Q: Which surface does this nanobody cover on its target, a HicB family antitoxin from a type II toxin-antitoxin system of Rosenbergiella collisarenosi?

Target: MKYALKIEFDPNTDSYLATCRDLPLMASVGCTLADCILEASYGLQAAIELEKEQGRPEPIPSKAFDNEYLVAPASNGSF

Starting nanobody: QVQLQESGGGLVQAGGSLRLSCAASGNTSSILAIGWYRQAPGKEREFVAAIHIFGITTYADSVKGRFTISRDNAKNTVYLQMNSLKPEDTAVYYCASTYGRYWGQGTQVTVSS

Co-folded model of the target and the binder:
């Protein structure tokens, strides 16, 4: 299940920020786009786990806009 | 470890304004986002607004144009300016950090007609 991320570059910190409309408090930062996407996969998983711990269901992913990235939550999930 | 403390709640007439504050203390350097949620009696907690480290803001549709979130980095404090308040805005308002990892204890906002 993939979530739509908005990824923006901040020239002041020379870094990328990923945010998610389906998980408003999810945020991830990386020095490159690829690093930011990787960090976002872990951020999505952490945010979803905390929603479940608080008794809320995993959000249904919204459809991505043209300028957004589809990223799956990172998982240790071969069990 | 992060502590979040809300303040500024109270009773206000419909059409009025309040400003909520969320003061962050502890290991605040790891915070990438602070946001507000609210919960009315008998309802599920709902998202209100968030601000991210680059100043990017997000609002629930029900509050767009009426509420404004802002940040004072020198004070490690996030503000929620609530204008044009309606009785349906009555709730306990909670401040939360990145991923919803840390939450404050809440502040009551009551809007009378």
């Amino acid at each position: 299940m993939k979530y739509a991320l908005k990824i923006e570059f901040d020239p002041n910190t020379d870094s990328y920020l990923a945010t998610c409309r389906d998980l408003p408090l999810m945020a991830s930062v990386g020095c490159t786009l690829a690093d930011c996407i990787l960090e976002a996969s872990y951020g999505l998983q952490a945010a979803i786990e905390l929603e479940k711990e608080q008794g809320r269901p995993e959000p249904i992913p919204s459809k991505a806009f043209d300028n957004e990235y589809l990223v799956a939550p990172a998982s240790n999930g071969s069990f | 470890q992060v502590q979040l403390q809300e303040s500024g709640g109270g009773l206000v007439q419909a059409g009025g304004s309040l400003r909520l504050s969320c003061a962050a203390s502890g290991n605040t350097s790891s915070i990438l986002a602070i946001g507000w949620y609210r919960q009315a009696p008998g309802k599920e907690r709902e998202f209100v607004a968030a601000i991210h480290i680059f100043g990017i803001t997000t609002y629930a549709d029900s509050v767009k144009g009426r509420f404004t979130i802002s940040r004072d980095n020198a004070k490690n404090t996030v503000y929620l300016q609530m204008n044009s308040l309606k009785p349906e805005d009555t709730a306990v308002y909670y401040c939360a950090s990145t991923y919803g990892r840390y939450w404050g204890q809440g502040t009551q906002v009551t809007v009378s007609s």

A: It covers the target's loop from Pro24 to Ala27, strand residues including Leu17 and Thr19, and a helical patch at Gly43, Ala46 and Ala47. Numbering is sequential along each chain, not an antibody scheme. Every structure and effect on binding here comes from computation rather than experiment.

Q: What does the binder mutation Phe54 to Thr do?

A: Phe54, in CDR2, rests against the target's Asp10 and Leu17. The design is predicted to bind far worse, so Phe stays. No reliable binding pose emerges; threonine is probably too small to cover that patch.

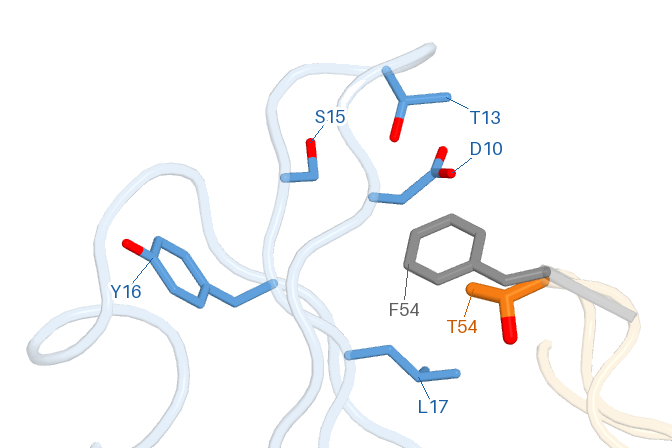
Phe54 to Thr, overlaid on the earlier pose, with the old side chain gray, the new one orange and target residues, including Asp10 and Leu17, blue. The close-ups each come from a single predicted structure, whose polar contacts are dashed; only those that persist from model to model count as bonds in the text.

Q: And Ser97 to Phe?

A: This CDR3 serine grazes the target's Leu25. The modelled interaction gets much weaker, and the nanobody cannot be placed with confidence. There may be too little room for a ring.

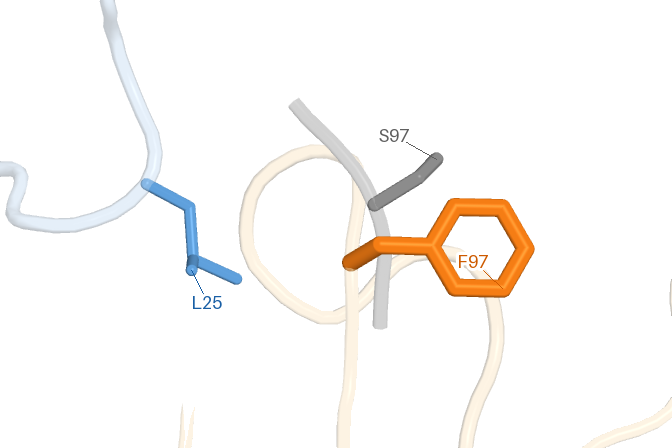
Ser97 to Phe, with target Leu25.

Q: What about Ile56 to Ser?

A: Ile56, in CDR2, lies against the target's Glu8. The design is expected to be a stronger binder and becomes the best design so far. Serine only brushes target Glu8 and Leu17, but a small hydroxyl plausibly suits the charged neighbour better than a hydrocarbon does.

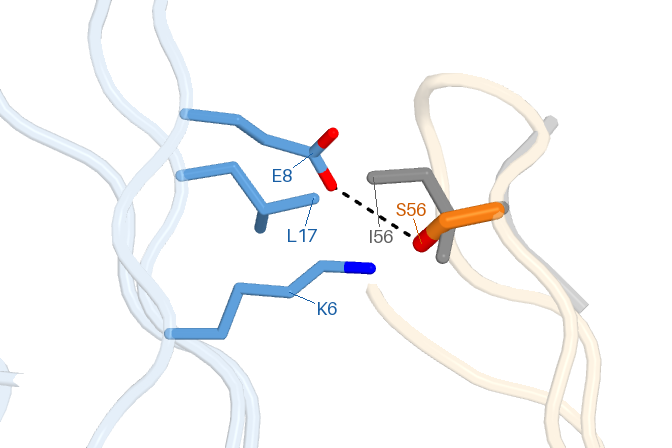
Ile56 to Ser, with target Lys6, Glu8 and Leu17.

Q: With Ser56 in place, how does Leu32 to Tyr fare?

A: Leu32, in CDR1, contacts the target's Ala27 and Val29. This design is predicted to bind worse and is dropped. Tyrosine meets the same residues, so the contacts don't explain the loss.

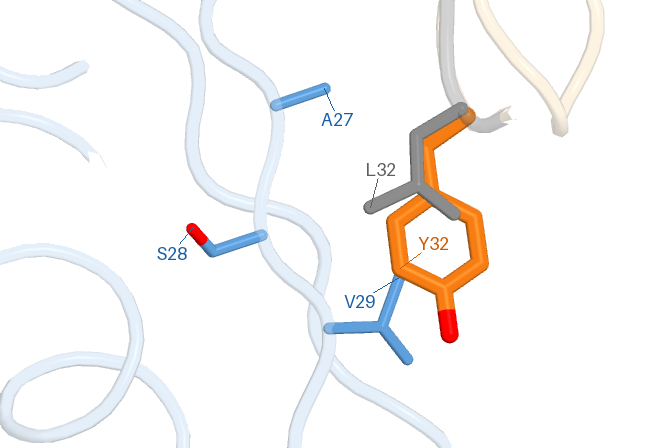
Leu32 to Tyr, with target Ala27, Ser28 and Val29.

Q: Gly35 to Tyr?

A: Gly35, in CDR1, just reaches the target's Leu25. A much weaker binder is expected, with no dependable pose. Glycine has no side chain, so tyrosine may crowd the target loop or the nanobody itself.

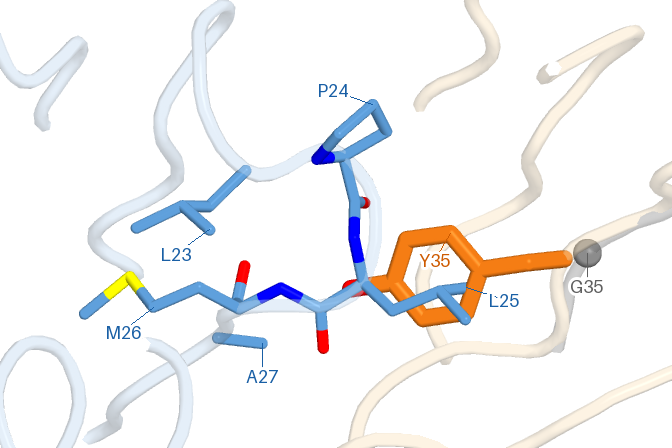
Gly35 to Tyr, overlaid on the earlier pose beside target Leu23 through Ala27.

Q: What happens with Ile34 to Met?

A: Ile34, also in CDR1, has only marginal contact with target Leu25. Predicted binding is about the same, and Ile stays. Methionine's contact is equally faint, suggesting that this side chain contributes little to the interface.

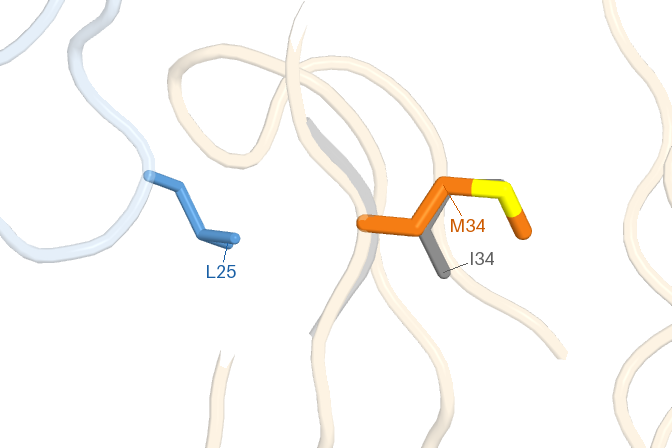
Ile34 to Met, with target Leu25.

Q: How about Ser97 to Gln?

A: The serine lightly touches target Leu25. With glutamine, the design is predicted to bind far worse and has no trustworthy pose. Glutamine is polar and phenylalanine is not, so their shared problem is probably size.

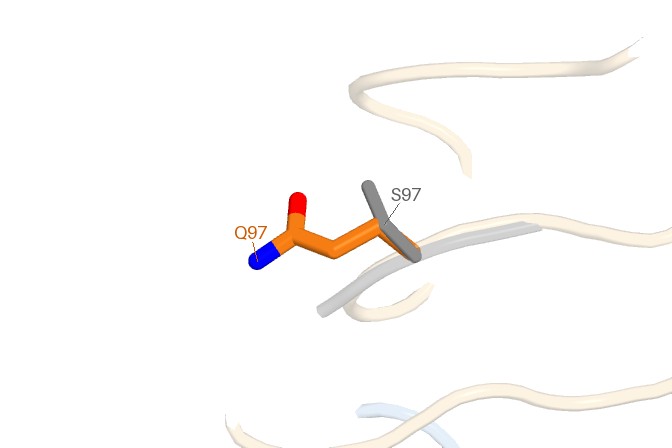
Ser97 to Gln, overlaid on the earlier pose, with no target residue close enough to draw.

Q: And Tyr99 to His?

A: Tyr99, in CDR3, sits against the target's Met26, Gly43, Ala46 and Ala47. It hydrogen-bonds to the backbone of target Ala27, and its own backbone bonds to that of Leu25. The modelled interaction gets stronger, so His99 is carried forward with Ser56.

Histidine keeps the Leu25 bond and the packing, and now rests on Ala27 without the hydrogen bond. Binder Leu32 also gains contact with target Ser28, and binder Thr98 with Ala27. The smaller ring may let the surfaces settle closer together.

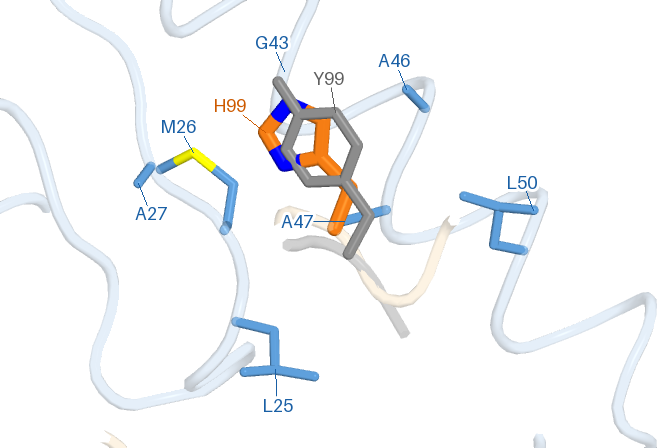
Tyr99 to His, with target Leu25, Met26, Ala27, Gly43, Ala46 and Ala47.

Q: What does Phe54 to Ser do?

A: Phe54 now spans the target's Asp10, Thr13, Ser15 and Leu17. The design is expected to be a far weaker binder. Its placement is uncertain, and serine, like threonine, presumably cannot replace the ring's broad surface.

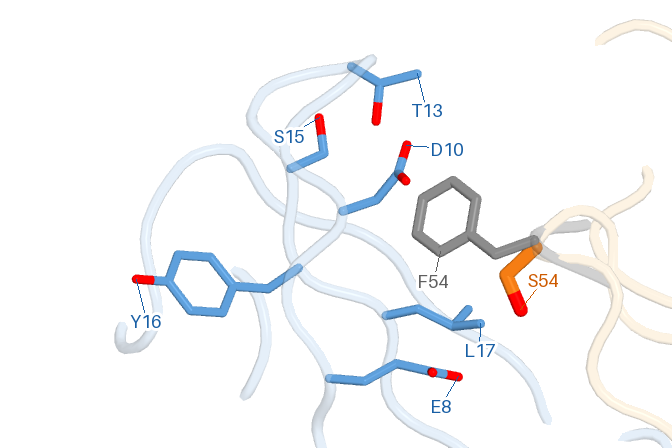
Phe54 to Ser, overlaid on the earlier pose near target Asp10, Thr13, Ser15 and Leu17.

Q: His99 to Asn?

A: His99 bridges the target's loop and helix. The modelled interaction becomes much weaker, so His stays. Asparagine hydrogen-bonds with the backbone at target Leu25 and Ala27 but loses the packing against Met26, Ala27 and the helix. Hydrogen bonds alone apparently cannot substitute for a ring filling this site.

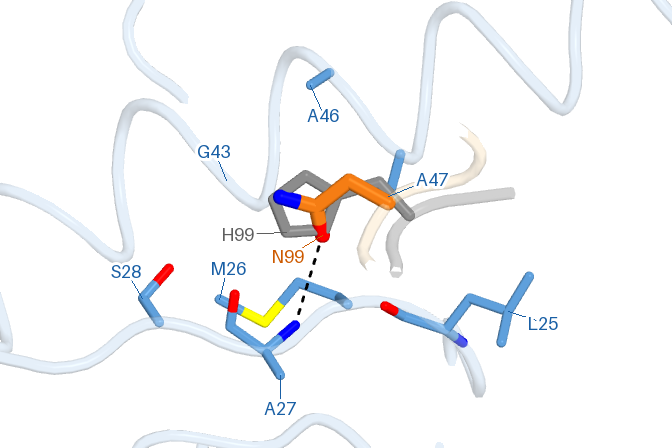
His99 to Asn, with target Leu25 through Ser28, Gly43, Ala46 and Ala47.

Q: What about His52 to Tyr?

A: His52, in CDR2, leans on target Thr19 and hydrogen-bonds to the backbone of Pro24. This design is predicted to bind far better, and Tyr52 joins Ser56 and His99 in the best design so far.

Tyrosine preserves both contacts and adds target Leu17. Binder Phe54 gains target Val29, while binder Thr98 loses its packing against Ala27. The longer aromatic side chain probably covers more nonpolar surface while still offering a hydrogen bond donor.

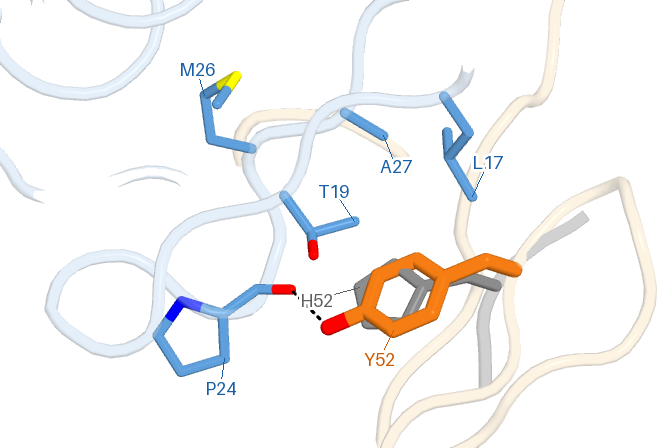
His52 to Tyr, with target Leu17, Thr19 and Pro24.

Q: How does Thr98 to Phe compare with that design?

A: Thr98, in CDR3, now only skims target Leu25 and Ala27. The mutant is predicted to bind much worse. Phenylalanine scarcely reaches target Leu50, and although binder Gly100 gains a backbone hydrogen bond to target Gln54, His99 loses its packing against target Ala27 and Ala46. The added bulk seems to unseat the neighbouring histidine.

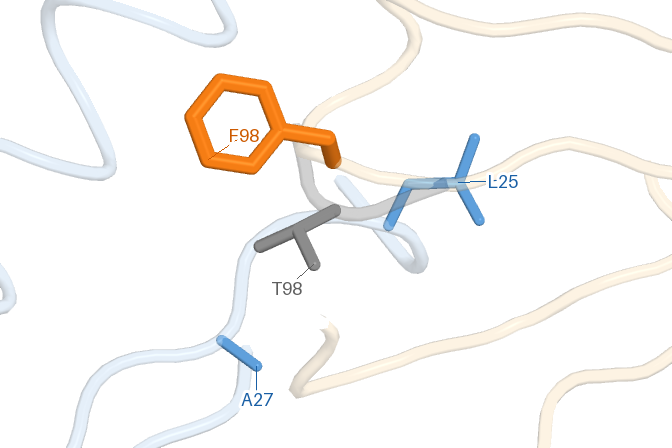
Thr98 to Phe, with target Leu25 and Ala27.

Q: Ala33 to Phe?

A: Ala33, in CDR1, makes glancing contact with target Leu25 and Ala27. The modelled interaction gets far weaker, leaving no convincing pose. A large ring here may obstruct the target loop.

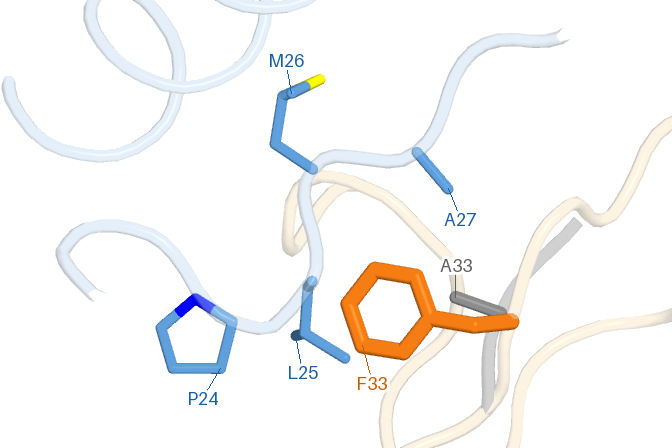
Ala33 to Phe, overlaid on the earlier pose beside target Pro24 through Ala27.

Q: And Ser97 to Met?

A: Ser97 still sits at the fringe of target Leu25. A much weaker binder is expected. Methionine makes the same faint contact, while binder Arg101 loses its packing against target Leu50. Even a flexible side chain may displace CDR3 if it is this long.

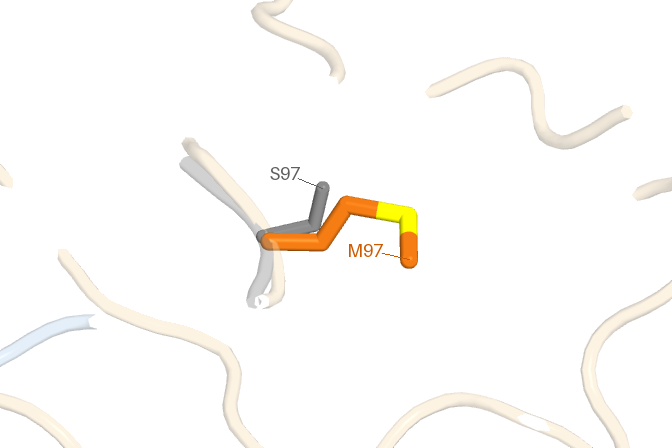
Ser97 to Met, with no target residue close enough to draw.

Q: What comes of Phe54 to Trp?

A: Phe54 touches target Asp10, Thr13, Ser15, Leu17 and Val29. The design is predicted to bind far worse. Tryptophan picks up target Tyr16 but gives up Thr13 and Val29, suggesting that the ring's size and shape matter as well as its aromatic character.

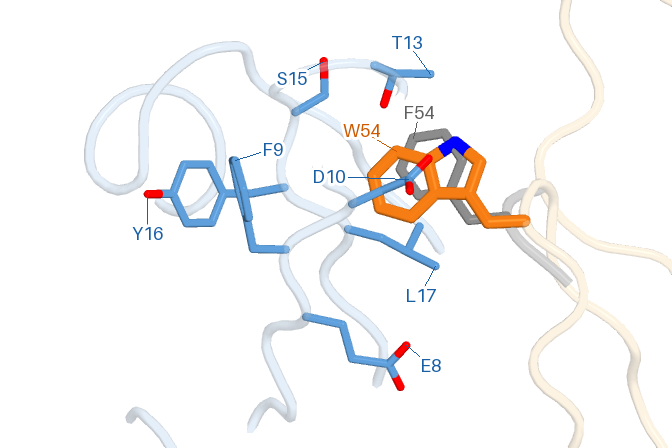
Phe54 to Trp, with target Asp10, Thr13, Ser15, Tyr16 and Leu17.

Q: Ser97 to Tyr?

A: From serine's slight contact with target Leu25, the change makes the modelled interaction much weaker. Tyrosine itself hardly touches Leu25. Binder Ala33 gains packing there, but His99 loses it at target Ala27. Again, extra bulk appears to shift the neighbours.

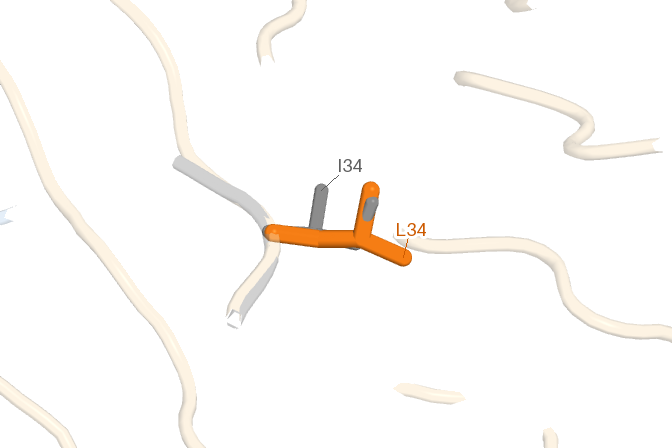
Ser97 to Tyr, with no target residue close enough to draw.

Q: Which design comes between Phe54 to Trp and Ser97 to Tyr?

A: Ile34 to Leu does, and the last close-up belongs to that mutation. Ile34 grazes target Leu25. Predicted binding is essentially unchanged, so Ile is retained. Leucine touches Leu25 just as lightly, and similarly sized hydrophobic residues seem interchangeable here, unlike the larger replacements for Ser97.

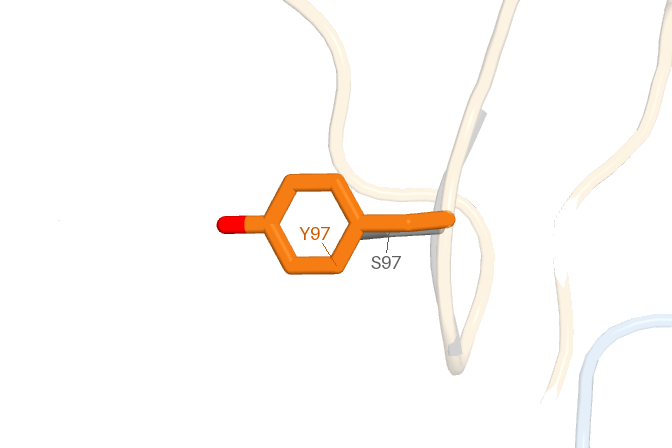
Ser97 to Tyr, with no target residue in range.

Q: What about Phe54 to Arg?

A: The phenyl ring covers the target patch that includes Asp10, Leu17 and Val29. The design is expected to be a far weaker binder, and no reliable pose is found. Arginine could in principle pair with Asp10, but that evidently may not make up for the ring's packing.

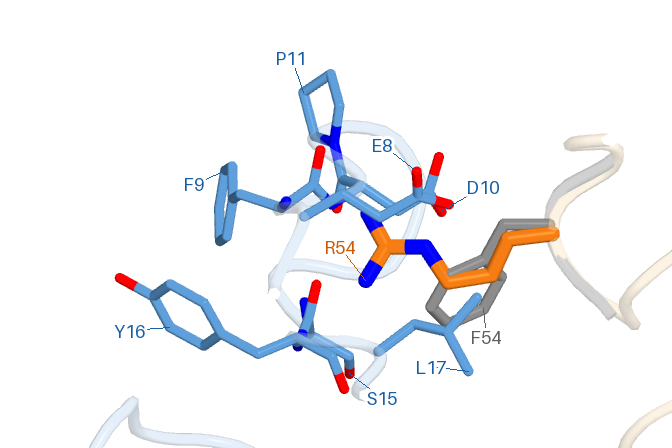
Phe54 to Arg, overlaid on the earlier pose near target Glu8, Asp10 and Leu17.

Q: And Leu32 to Thr?

A: Leu32 lies across target Ala27, Ser28 and Val29. The modelled interaction holds about level, and Leu stays. Threonine contacts Ala27 and hydrogen-bonds to its backbone. Binder Tyr52 gains packing against Ala27 and His99 a bond to its backbone, while Phe54 loses target Val29. The gains and losses plausibly cancel.

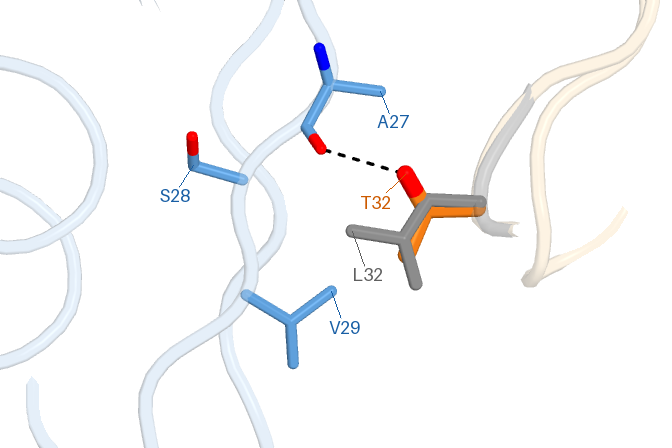
Leu32 to Thr, with target Ala27, Ser28 and Val29.

Q: Which design is best overall?

A: The one combining Ile56 to Ser, Tyr99 to His and His52 to Tyr. It is predicted to bind far better than the starting nanobody, with a confidently modelled interface.

Its sequence: QVQLQESGGGLVQAGGSLRLSCAASGNTSSILAIGWYRQAPGKEREFVAAIYIFGSTTYADSVKGRFTISRDNAKNTVYLQMNSLKPEDTAVYYCASTHGRYWGQGTQVTVSS

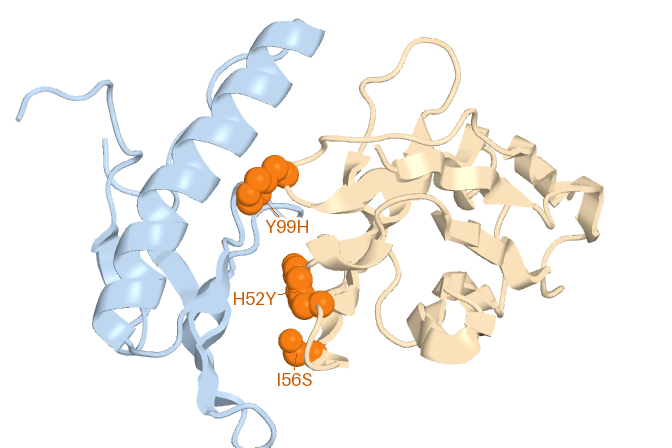
The final complex, with the target pale blue, the binder pale orange and the changed side chains Tyr52, Ser56 and His99 as orange spheres.

Q: What does this target want from a binder?

A: The predictions favor rings of particular sizes: Tyr52 over target Leu17 and Thr19, with a hydrogen bond to Pro24; Phe54 across the patch around target Asp10 and Leu17; and His99 between the target's loop and helix, with a backbone bond to Leu25. They also favor small, polar Ser56, which hydrogen-bonds to target Glu8 in the final model. The binder's framework residues Tyr37, Phe47 and Trp103 cover target Pro24 and Leu25, though no mutation tests them.

Binder position 32 accepts Leu or Thr more readily than Tyr, and position 34 tolerates Ile, Met or Leu. The predictions argue against replacing Phe54, removing the ring at 99, or adding bulk at Ala33, Gly35, Ser97 or Thr98, where light contact with the target need not mean spare room.